# Designing a minibinder for the strand edge of a bacterial tyrosine kinase

The edge of a β-sheet poses an awkward chemical problem. Its backbone amides and carbonyls already bond with water, so a binder must replace those hydrogen bonds while fitting its side chains to the surrounding surface. On this target, a non-specific protein-tyrosine kinase from Fictibacillus, the edge lay among helices and loops bearing both oily and charged residues.

Target sequence: MFKVSDSFNKGVLLAGPSAESFRMMYANLQRKLEMNGNLLMLTSPSDQLDHSLLTAKLAVCFAEQGKNTLLVDANIRNPFLHQLMGIHNTKGLSDVLTKEQSTKLYARVADLDHLSLLPAGPSVPNLTEVWSSERLKKWTEELRSNYDVVIFDAPPLLKVSDPQLLADYCDGVLLVIKEKQTKREQLYAAKKLLQQAENDILGVIYQT

Starting binder, 79 residues: SSKFLLVGNIAAEFEGDKAIITNKNGKKIELDAKASKEASEKFQKALDLLKKGDDKALEEAEKIFKELLKIFEEVLAKQ

In silico complex, binder last:
Amino acid sequence: MFKVSDSFNKGVLLAGPSAESFRMMYANLQRKLEMNGNLLMLTSPSDQLDHSLLTAKLAVCFAEQGKNTLLVDANIRNPFLHQLMGIHNTKGLSDVLTKEQSTKLYARVADLDHLSLLPAGPSVPNLTEVWSSERLKKWTEELRSNYDVVIFDAPPLLKVSDPQLLADYCDGVLLVIKEKQTKREQLYAAKKLLQQAENDILGVIYQT
Amino acid sequence: SSKFLLVGNIAAEFEGDKAIITNKNGKKIELDAKASKEASEKFQKALDLLKKGDDKALEEAEKIFKELLKIFEEVLAKQ
């Protein structure tokens, strides 16, 4: 059992004006996901921190509502959520995909009820082959059976194709846009994501 | 299908010709038909501009998100 850091305890959801609006966004998302599937991906154009904190806050919101929630660090190239949660990244998603083993063997249970984290796991040299469509299909089917909701913290769109491959198996994508990001990075990310997932984008979070 | 926007601590859901906003305190307001249509068309235009993706289009999309925030704030202020 790992402790949710102070930044992601219930106090984060109570900390300011944005918490209640974020809860209402999440409640609307919950209804759509229950009707259409339970796999949600968050990403942003260029900076992992733009969306990773929001991904973690959203997972906490689902767990606090009693939903069995898996938060997944899908950025195997540059893992982050383990640092945020104060745990080691010695086992995780890369092991699940390379060893074809159950996610439950590698997921870490939080001290917050109903929340588990799958860390990214150690780096692997053939990551593109690990993200094969057949393996993603099998893995995402396992996740649908085992959790009420799964929330992926995906890599930034500008660096790799990994989020594009994962998005095809998710039931919704949220695009996080932060005011003052560079225009070239916004162009690349927005164009690629919208072309790939034209009917899977559930919404936009625009941060001022 | 329905789409979602979070801007300035206001959550908006767009479904068909309807827009429903929720403020930071959880108060829900359905916009009237004219305002719903305007907000929905602006949001769709912003999504199309993000898809087009050149620098001018991205600047215009950001302007539209800020315009939507002002519309939502004005609706909430009348309550």
């Amino acid at each position: 059992m790992f402790k949710v850091s102070d930044s992601f305890n219930k106090g984060v959801l109570l900390a300011g004006p944005s918490a209640e609006s974020f809860r209402m966004m999440y409640a609307n998302l919950q209804r759509k996901l229950e009707m259409n599937g339970n796999l949600l991906m968050l990403t942003s154009p260029s900076d992992q921190l733009d969306h990773s904190l929001l991904t973690a806050k959203l997972a906490v919101c689902f767990a606090e509502q009693g939903k069995n929630t898996l938060l997944v660090d899908a950025n195997i190239r540059n893992p982050f959520l383990h640092q945020l949660m104060g745990i080691h990244n010695t086992k995780g998603l890369s092991d699940v995909l390379t060893k074809e083993q159950s996610t439950k063997l590698y997921a870490r249970v939080a001290d917050l009820d109903h929340l588990s984290l799958l860390p990214a796991g150690p780096s692997v040299p053939n990551l593109t082959e690990v993200w094969s469509s057949e393996r993603l299909k099998k893995w995402t089917e396992e996740l649908r059976s085992n959790y009420d909701v799964v929330i992926f913290d995906a890599p930034p769109l500008l660096k790799v194709s990994d989020p594009q491959l994962l998005a095809d198996y998710c039931d919704g994508v949220l695009l996080v846009i932060k005011e003052k990001q560079t225009k070239r990075e916004q162009l690349y990310a927005a164009k690629k994501l919208l072309q790939q997932a034209e009917n899977d984008i559930l919404g936009v979070i625009y941060q001022t | 299908s329905s789409k979602f926007l979070l801007v300035g601590n206001i959550a908006a859901e767009f479904e068909g010709d309807k827009a429903i906003i929720t403020n930071k305190n959880g108060k829900k307001i359905e916009l009237d038909a004219k305002a719903s249509k305007e907000a929905s068309e602006k949001f769709q235009k912003a999504l199309d501009l993000l898809k087009k993706g050149d620098d001018k289009a991205l600047e215009e999309a950001e302007k539209i998100f800020k315009e939507l925030l002002k519309i939502f704030e004005e609706v909430l202020a009348k309550q």

In the starting model, the binder's first strand paired with the target's Leu202, Val204 and Tyr206, and two binder helices lay alongside. All structures and binding effects described here were predicted by computer, not measured in a lab. Each variant was built on and compared with the template, the best design up to that point. Substitutions always refer to the binder.

## 1. K66E

Lys66, on the binder's second helix, packed against the target's Glu179 and formed a salt bridge with it. Reversing the charge was predicted to leave the stability of the complex about the same, and the template was kept. Glu66 sat near the like charge of Glu179 but hydrogen-bonded to the target's Tyr206, which may have offset the loss.

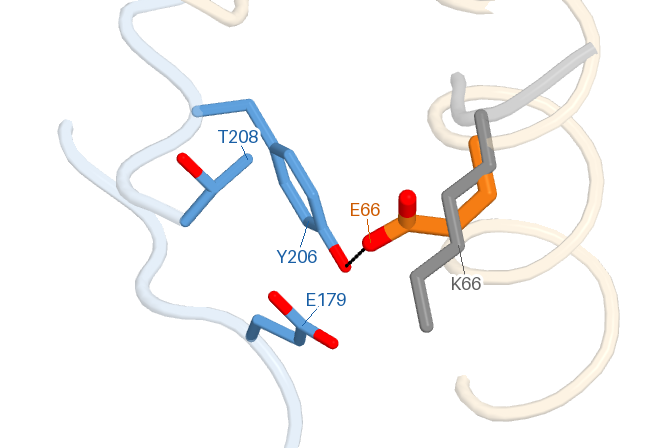
K66E near the target's Glu179, Tyr206 and Thr208, with the old side chain gray, the new one orange and target residues blue. The close-ups each come from a single predicted structure, whose polar contacts are dashed; the text counts only contacts that most of the models share.

## 2. L5N/A11L

Leu5, in the pairing strand, rested on the target's Val204, while Ala11, in the second strand, only grazed the target's Ser21. Together the substitutions were predicted to destabilize the complex greatly. No reliable binding arrangement emerged. A polar amide may have suited Val204 poorly, or the larger leucine may have crowded its surroundings.

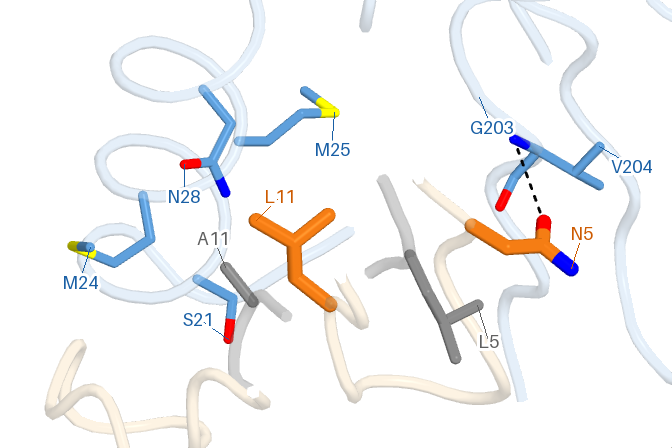
L5N/A11L with the target's Ser21, Met24, Met25 and Val204.

## 3. L6A/F65N

Leu6 packed against the target's Met25 and Ile205, and its backbone bonded to Val204 and Tyr206. Phe65, on the second helix, covered the target's Ile177, Val204 and Tyr206. A large predicted destabilization followed, and the binder could not be placed with confidence. Both substitutions removed hydrophobic bulk, a plausible cause, though their shares could not be separated.

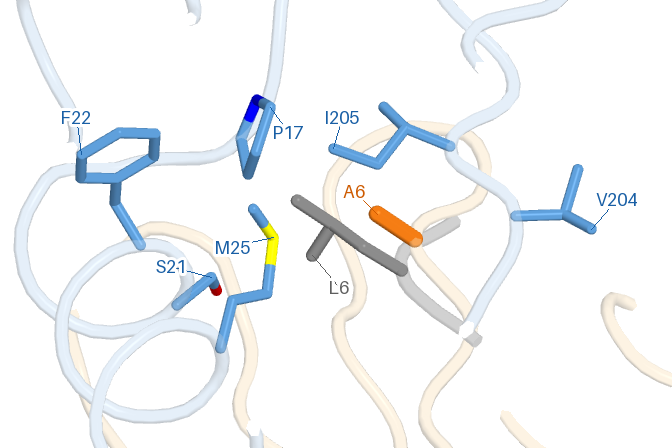
L6A with the target's Pro17, Met25, Val204 and Ile205.

## 4. F4T/L5P/L58Y

Phe4 lay against the target's Met25, Leu202 and Gly203 and made backbone bonds to Leu202 and Val204. Leu5 touched the target's Val204, and Leu58, on the second helix, its Leu187. This variant was predicted to destabilize the complex severely, leaving its position uncertain. Proline tends to disrupt strands and threonine offers much less surface than phenylalanine, but the tyrosine could also have contributed.

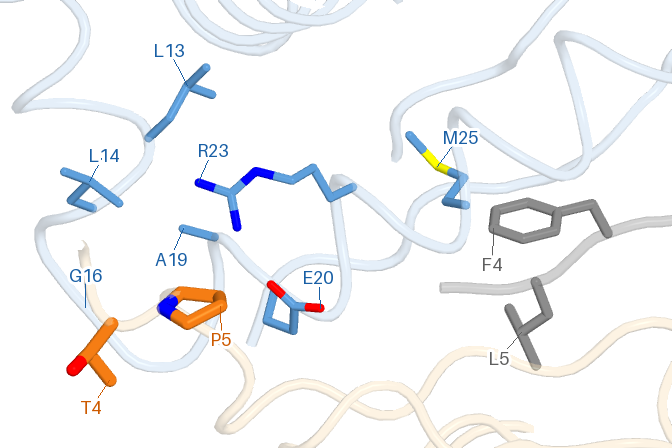
F4T/L5P, with the variant laid onto the template's pose, near the target's Ala19, Glu20, Arg23 and Met25.

## 5. K24F/F65H

The binder's loop residue Lys24 bonded through its backbone to the target's Ser21, and Phe65 covered the target's Ile177, Val204 and Tyr206. The pair was predicted to destabilize the complex, and the docking was unreliable. Histidine's smaller, more polar ring may have matched that oily patch poorly, although the loop change could not be excluded.

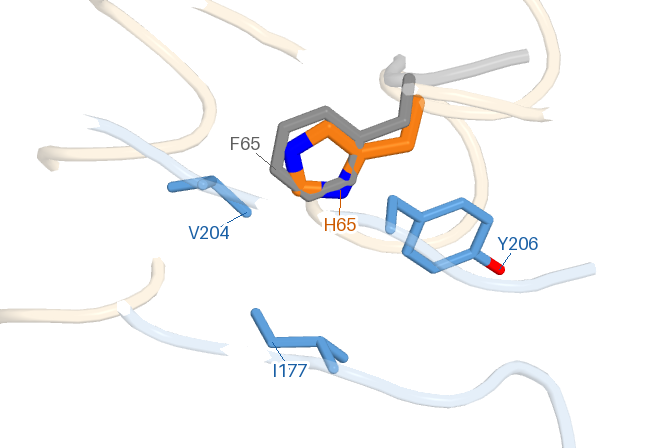
F65H with the target's Ile177, Val204 and Tyr206.

## 6. F4H/F43G

Phe4 contacted the target's Met25, Leu202 and Gly203, while Phe43, on the first helix, leaned on the target's Val204. Replacing both rings was predicted to make the complex less stable. Without a trustworthy model the cause remained a guess: both changes reduced hydrophobic surface, and glycine can also loosen a helix.

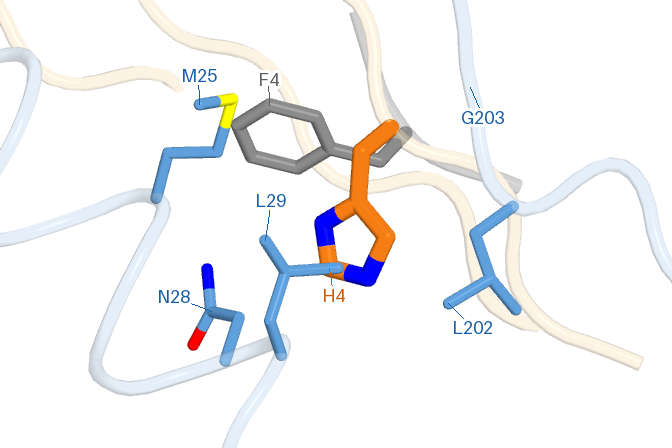
F4H with the target's Met25, Leu29, Leu202 and Gly203.

## 7. N9Y/D55E

Asn9, in the loop after the pairing strand, packed on the target's Ser18 and bonded to its backbone. Asp55, on the second helix, just brushed the target's Arg184. This combination was predicted to stabilize the complex and became the template.

Tyr9 lay against the target's Pro17 and Ser18 and kept a backbone bond to Ser21, while Glu55 made no persistent contact. The backbone of the binder's Lys51 also gained a bond to the target's Gln195. Ring-on-proline packing may have helped, but neither substitution was tested alone.

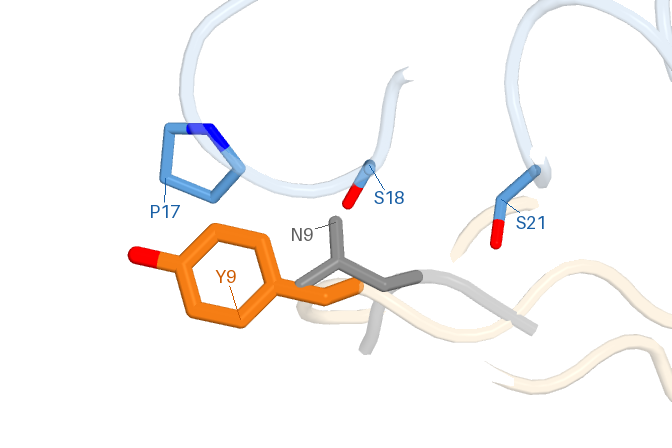
N9Y with the target's Pro17, Ser18 and Ser21.

## 8. A11V

Ala11 made only glancing contact with the target's Ser21 and Met24. Valine here was predicted to stabilize the complex, and it was carried forward.

Val11 itself only skimmed the target's Ser21 and Met25. Elsewhere, the binder's Gln44 gained a hydrogen bond to the target's Glu198, but two backbone bonds from the binder's Lys51 and Lys52 disappeared, and its Lys28 approached the target's like-charged Arg31. These mixed changes did not explain the gain. Valine's preference for β-strands may have steadied the binder.

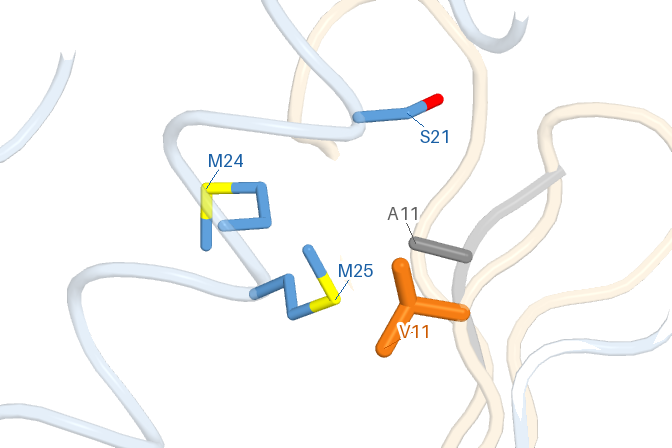
A11V with the target's Ser21, Met24 and Met25.

## 9. Q44N

Gln44, on the first helix, hydrogen-bonded to the target's Glu198. Shortening it by one methylene was predicted to destabilize the complex. Asn44 held no lasting contact, probably because its amide fell short. The binder's Asp48 was no longer close to the like charge of Glu198, but that apparently did not compensate.

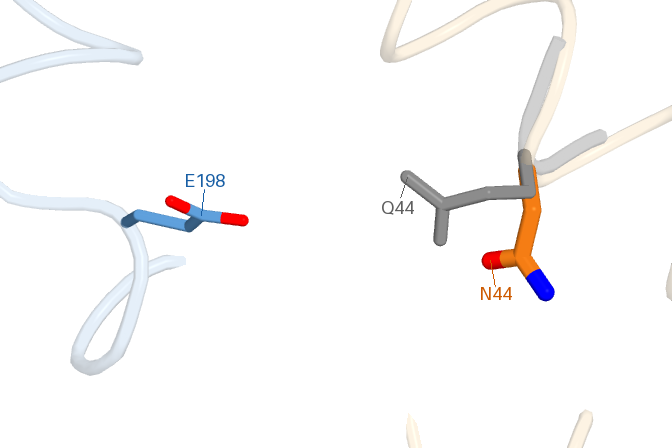
Q44N with the target's Glu198.

## 10. V7K/E13D/F65Y

Val7, in the pairing strand, packed on the target's Tyr206. Glu13, in the second strand, bonded to the target's Asn28, and Phe65 covered its Val204 and Tyr206. The prediction was a strongly destabilized complex with no dependable geometry. A charge and a hydroxyl introduced at packing positions may have been costly, as may the shorter reach of aspartate.

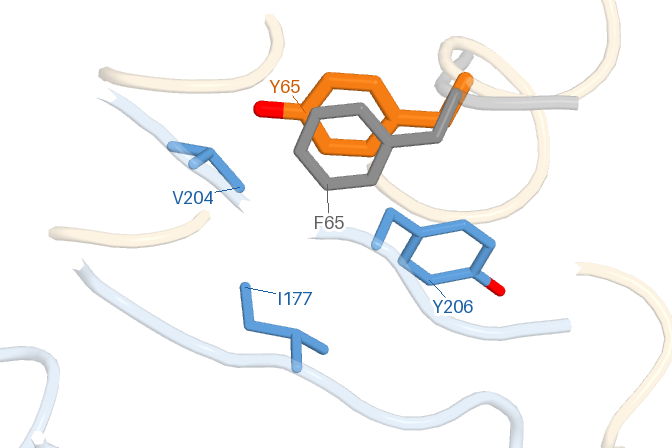
F65Y, with the variant laid onto the template's pose, near the target's Ile177, Val204 and Tyr206.

## 11. L6I

In this template, Leu6 touched the target's Pro17 as well as Met25 and Ile205. Swapping it for its isomer was predicted to destabilize the complex sharply.

Ile6 kept the backbone pairing and the contacts with Met25 and Ile205, but lost Pro17. The binder's Tyr9, Gln44 and Leu50 also lost their respective contacts with the target's Ser18, Glu198 and Leu194. Isoleucine branches closer to the backbone, which may have shifted how the binder sat. Hydrophobicity alone seemed insufficient here.

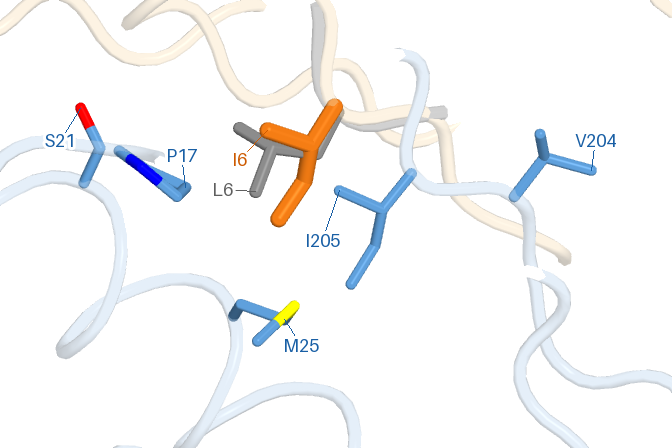
L6I with the target's Pro17, Met25, Val204 and Ile205.

## 12. S1F/Q44L/L50H

Ser1 lightly touched the target's Asn199, and Gln44 bonded to its Glu198. Leu50, on the first helix, packed between the target's Ile177 and Leu194. The three substitutions were predicted to destabilize the complex heavily.

Neither Phe1 nor Leu44 found a steady partner, and His50 retained only Ile177. The binder's Glu62 also lost its contacts with the target's Lys180 and Tyr206. These losses probably outweighed new packing against the target's Asn28.

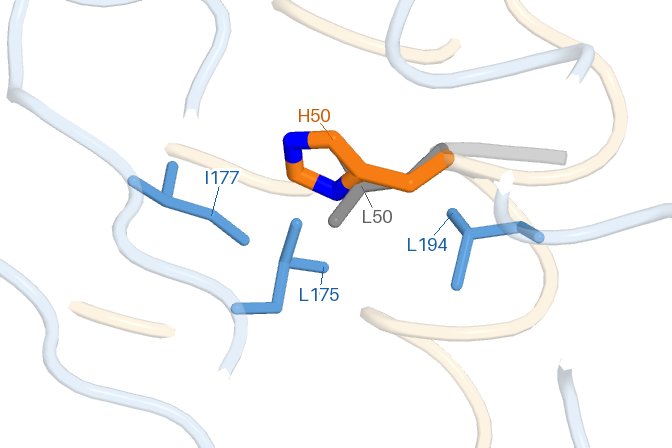
L50H with the target's Leu175, Ile177 and Leu194.

## 13. L6S/E62A

Leu6 contacted the target's Pro17, Met25 and Ile205. Glu62, on the second helix, packed on the target's Tyr206 and bonded to the backbone of its Lys180. Trimming both was predicted to lower the stability of the complex.

Ser6 preserved the strand pairing but packed only on Ile205, and Ala62 scarcely reached Tyr206. Lost side-chain contact was the likely cost, though the contacts did not explain why it was milder than with L6I.

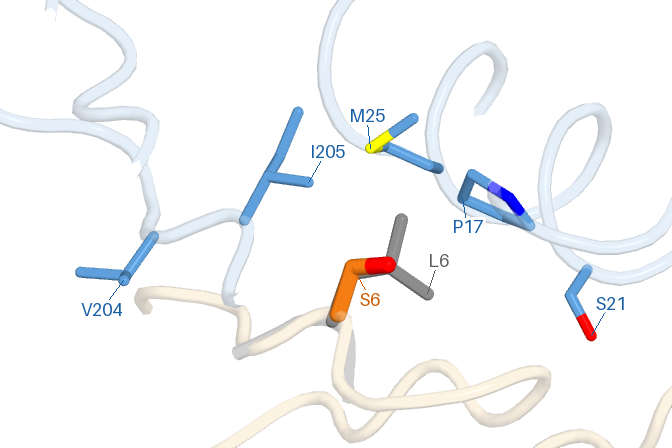
L6S with the target's Pro17, Met25, Val204 and Ile205.

## 14. F4K/K51E/E55D

Phe4 now nestled among the target's Met25, Leu29, Leu174, Leu202 and Gly203. Lys51 packed on the target's Leu194 and Gln195 and formed a salt bridge with Glu198, while Glu55 formed one with the target's Arg184. This variant was predicted to destabilize the complex greatly, and no convincing placement was found. Possible causes included a charge in an oily pocket, an acid facing Glu198 and a shorter reach toward Arg184.

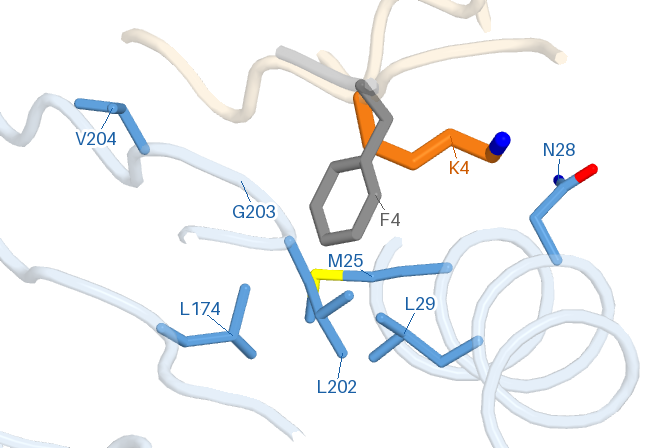
F4K with the target's Met25, Leu29, Leu174 and Leu202.

## 15. Y9N/E15D/A77K

Tyr9 lay against the target's Pro17 and Ser18. Glu15, in the second strand, and Ala77, on the second helix, had no sustained target contact. The trio was predicted to stabilize the complex substantially and became the template.

The restored Asn9 hydrogen-bonded to the target's Ser18 and Ser21, and the binder's Glu62 gained a bond to the target's Tyr206. Asp15 and Lys77 still had no steady partners. A small amide plausibly suited the two serines, but the remote substitutions may have acted through the binder's fold. Asparagine and tyrosine had each been part of a predicted gain, so neither could be credited alone.

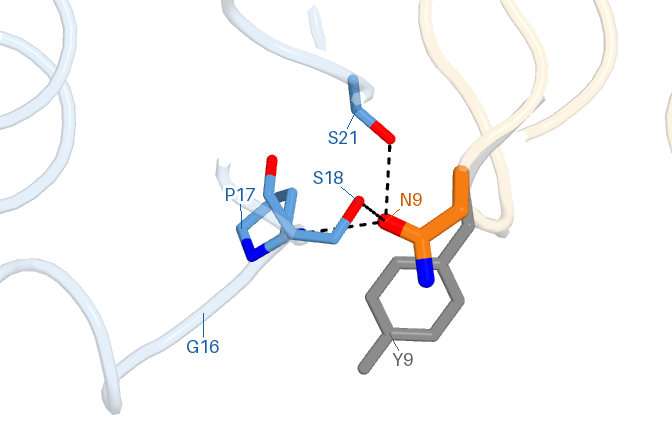
Y9N with the target's Pro17, Ser18 and Ser21.

## What this target wants from a binder

Variant 15 was the best design overall. It differed from the start by A11V/E15D/D55E/A77K and was predicted to form a far more stable complex, with a confidently modelled interface.

Final binder: SSKFLLVGNIVAEFDGDKAIITNKNGKKIELDAKASKEASEKFQKALDLLKKGDEKALEEAEKIFKELLKIFEEVLKKQ

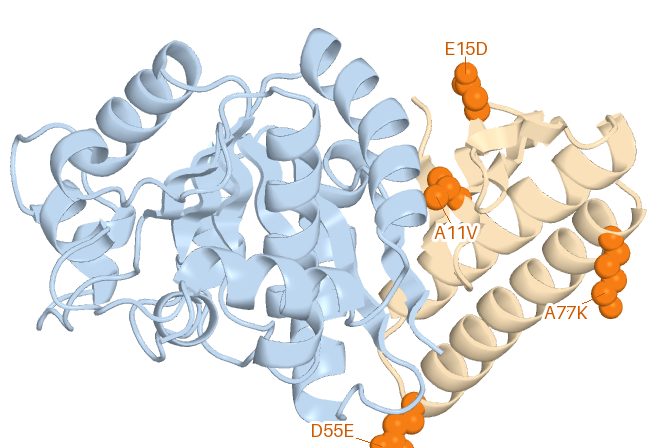
The final complex, with the target pale blue, the binder pale orange and side chains that differ from the start as orange spheres.

The predictions favored a binder strand paired with the target's Leu202, Val204 and Tyr206 and surrounded by hydrophobic side chains. The binder's Phe4 filled the pocket around the target's Met25, and Leu6 reached from there to Pro17. Leu5, Val7, Phe43 and Phe65 covered the target's Val204 and Tyr206, while Leu50 and Leu58 met its Leu194 and Leu187, respectively. The evidence was most direct for leucine at position 6, since the others changed only in groups.

At the rim, the models favored polar side chains with enough reach. The binder's Gln44 and Lys51 engaged the target's Glu198, Glu55 met Arg184, Glu62 met Lys180 and Tyr206, and Asn9 bonded to Ser18 and Ser21. Valine was preferred over alanine at binder position 11, and position 66 tolerated either charge.

The predictions argued against isoleucine at position 6 and asparagine at position 44 and, less directly, against proline in the pairing strand or small, polar or charged replacements in the hydrophobic center.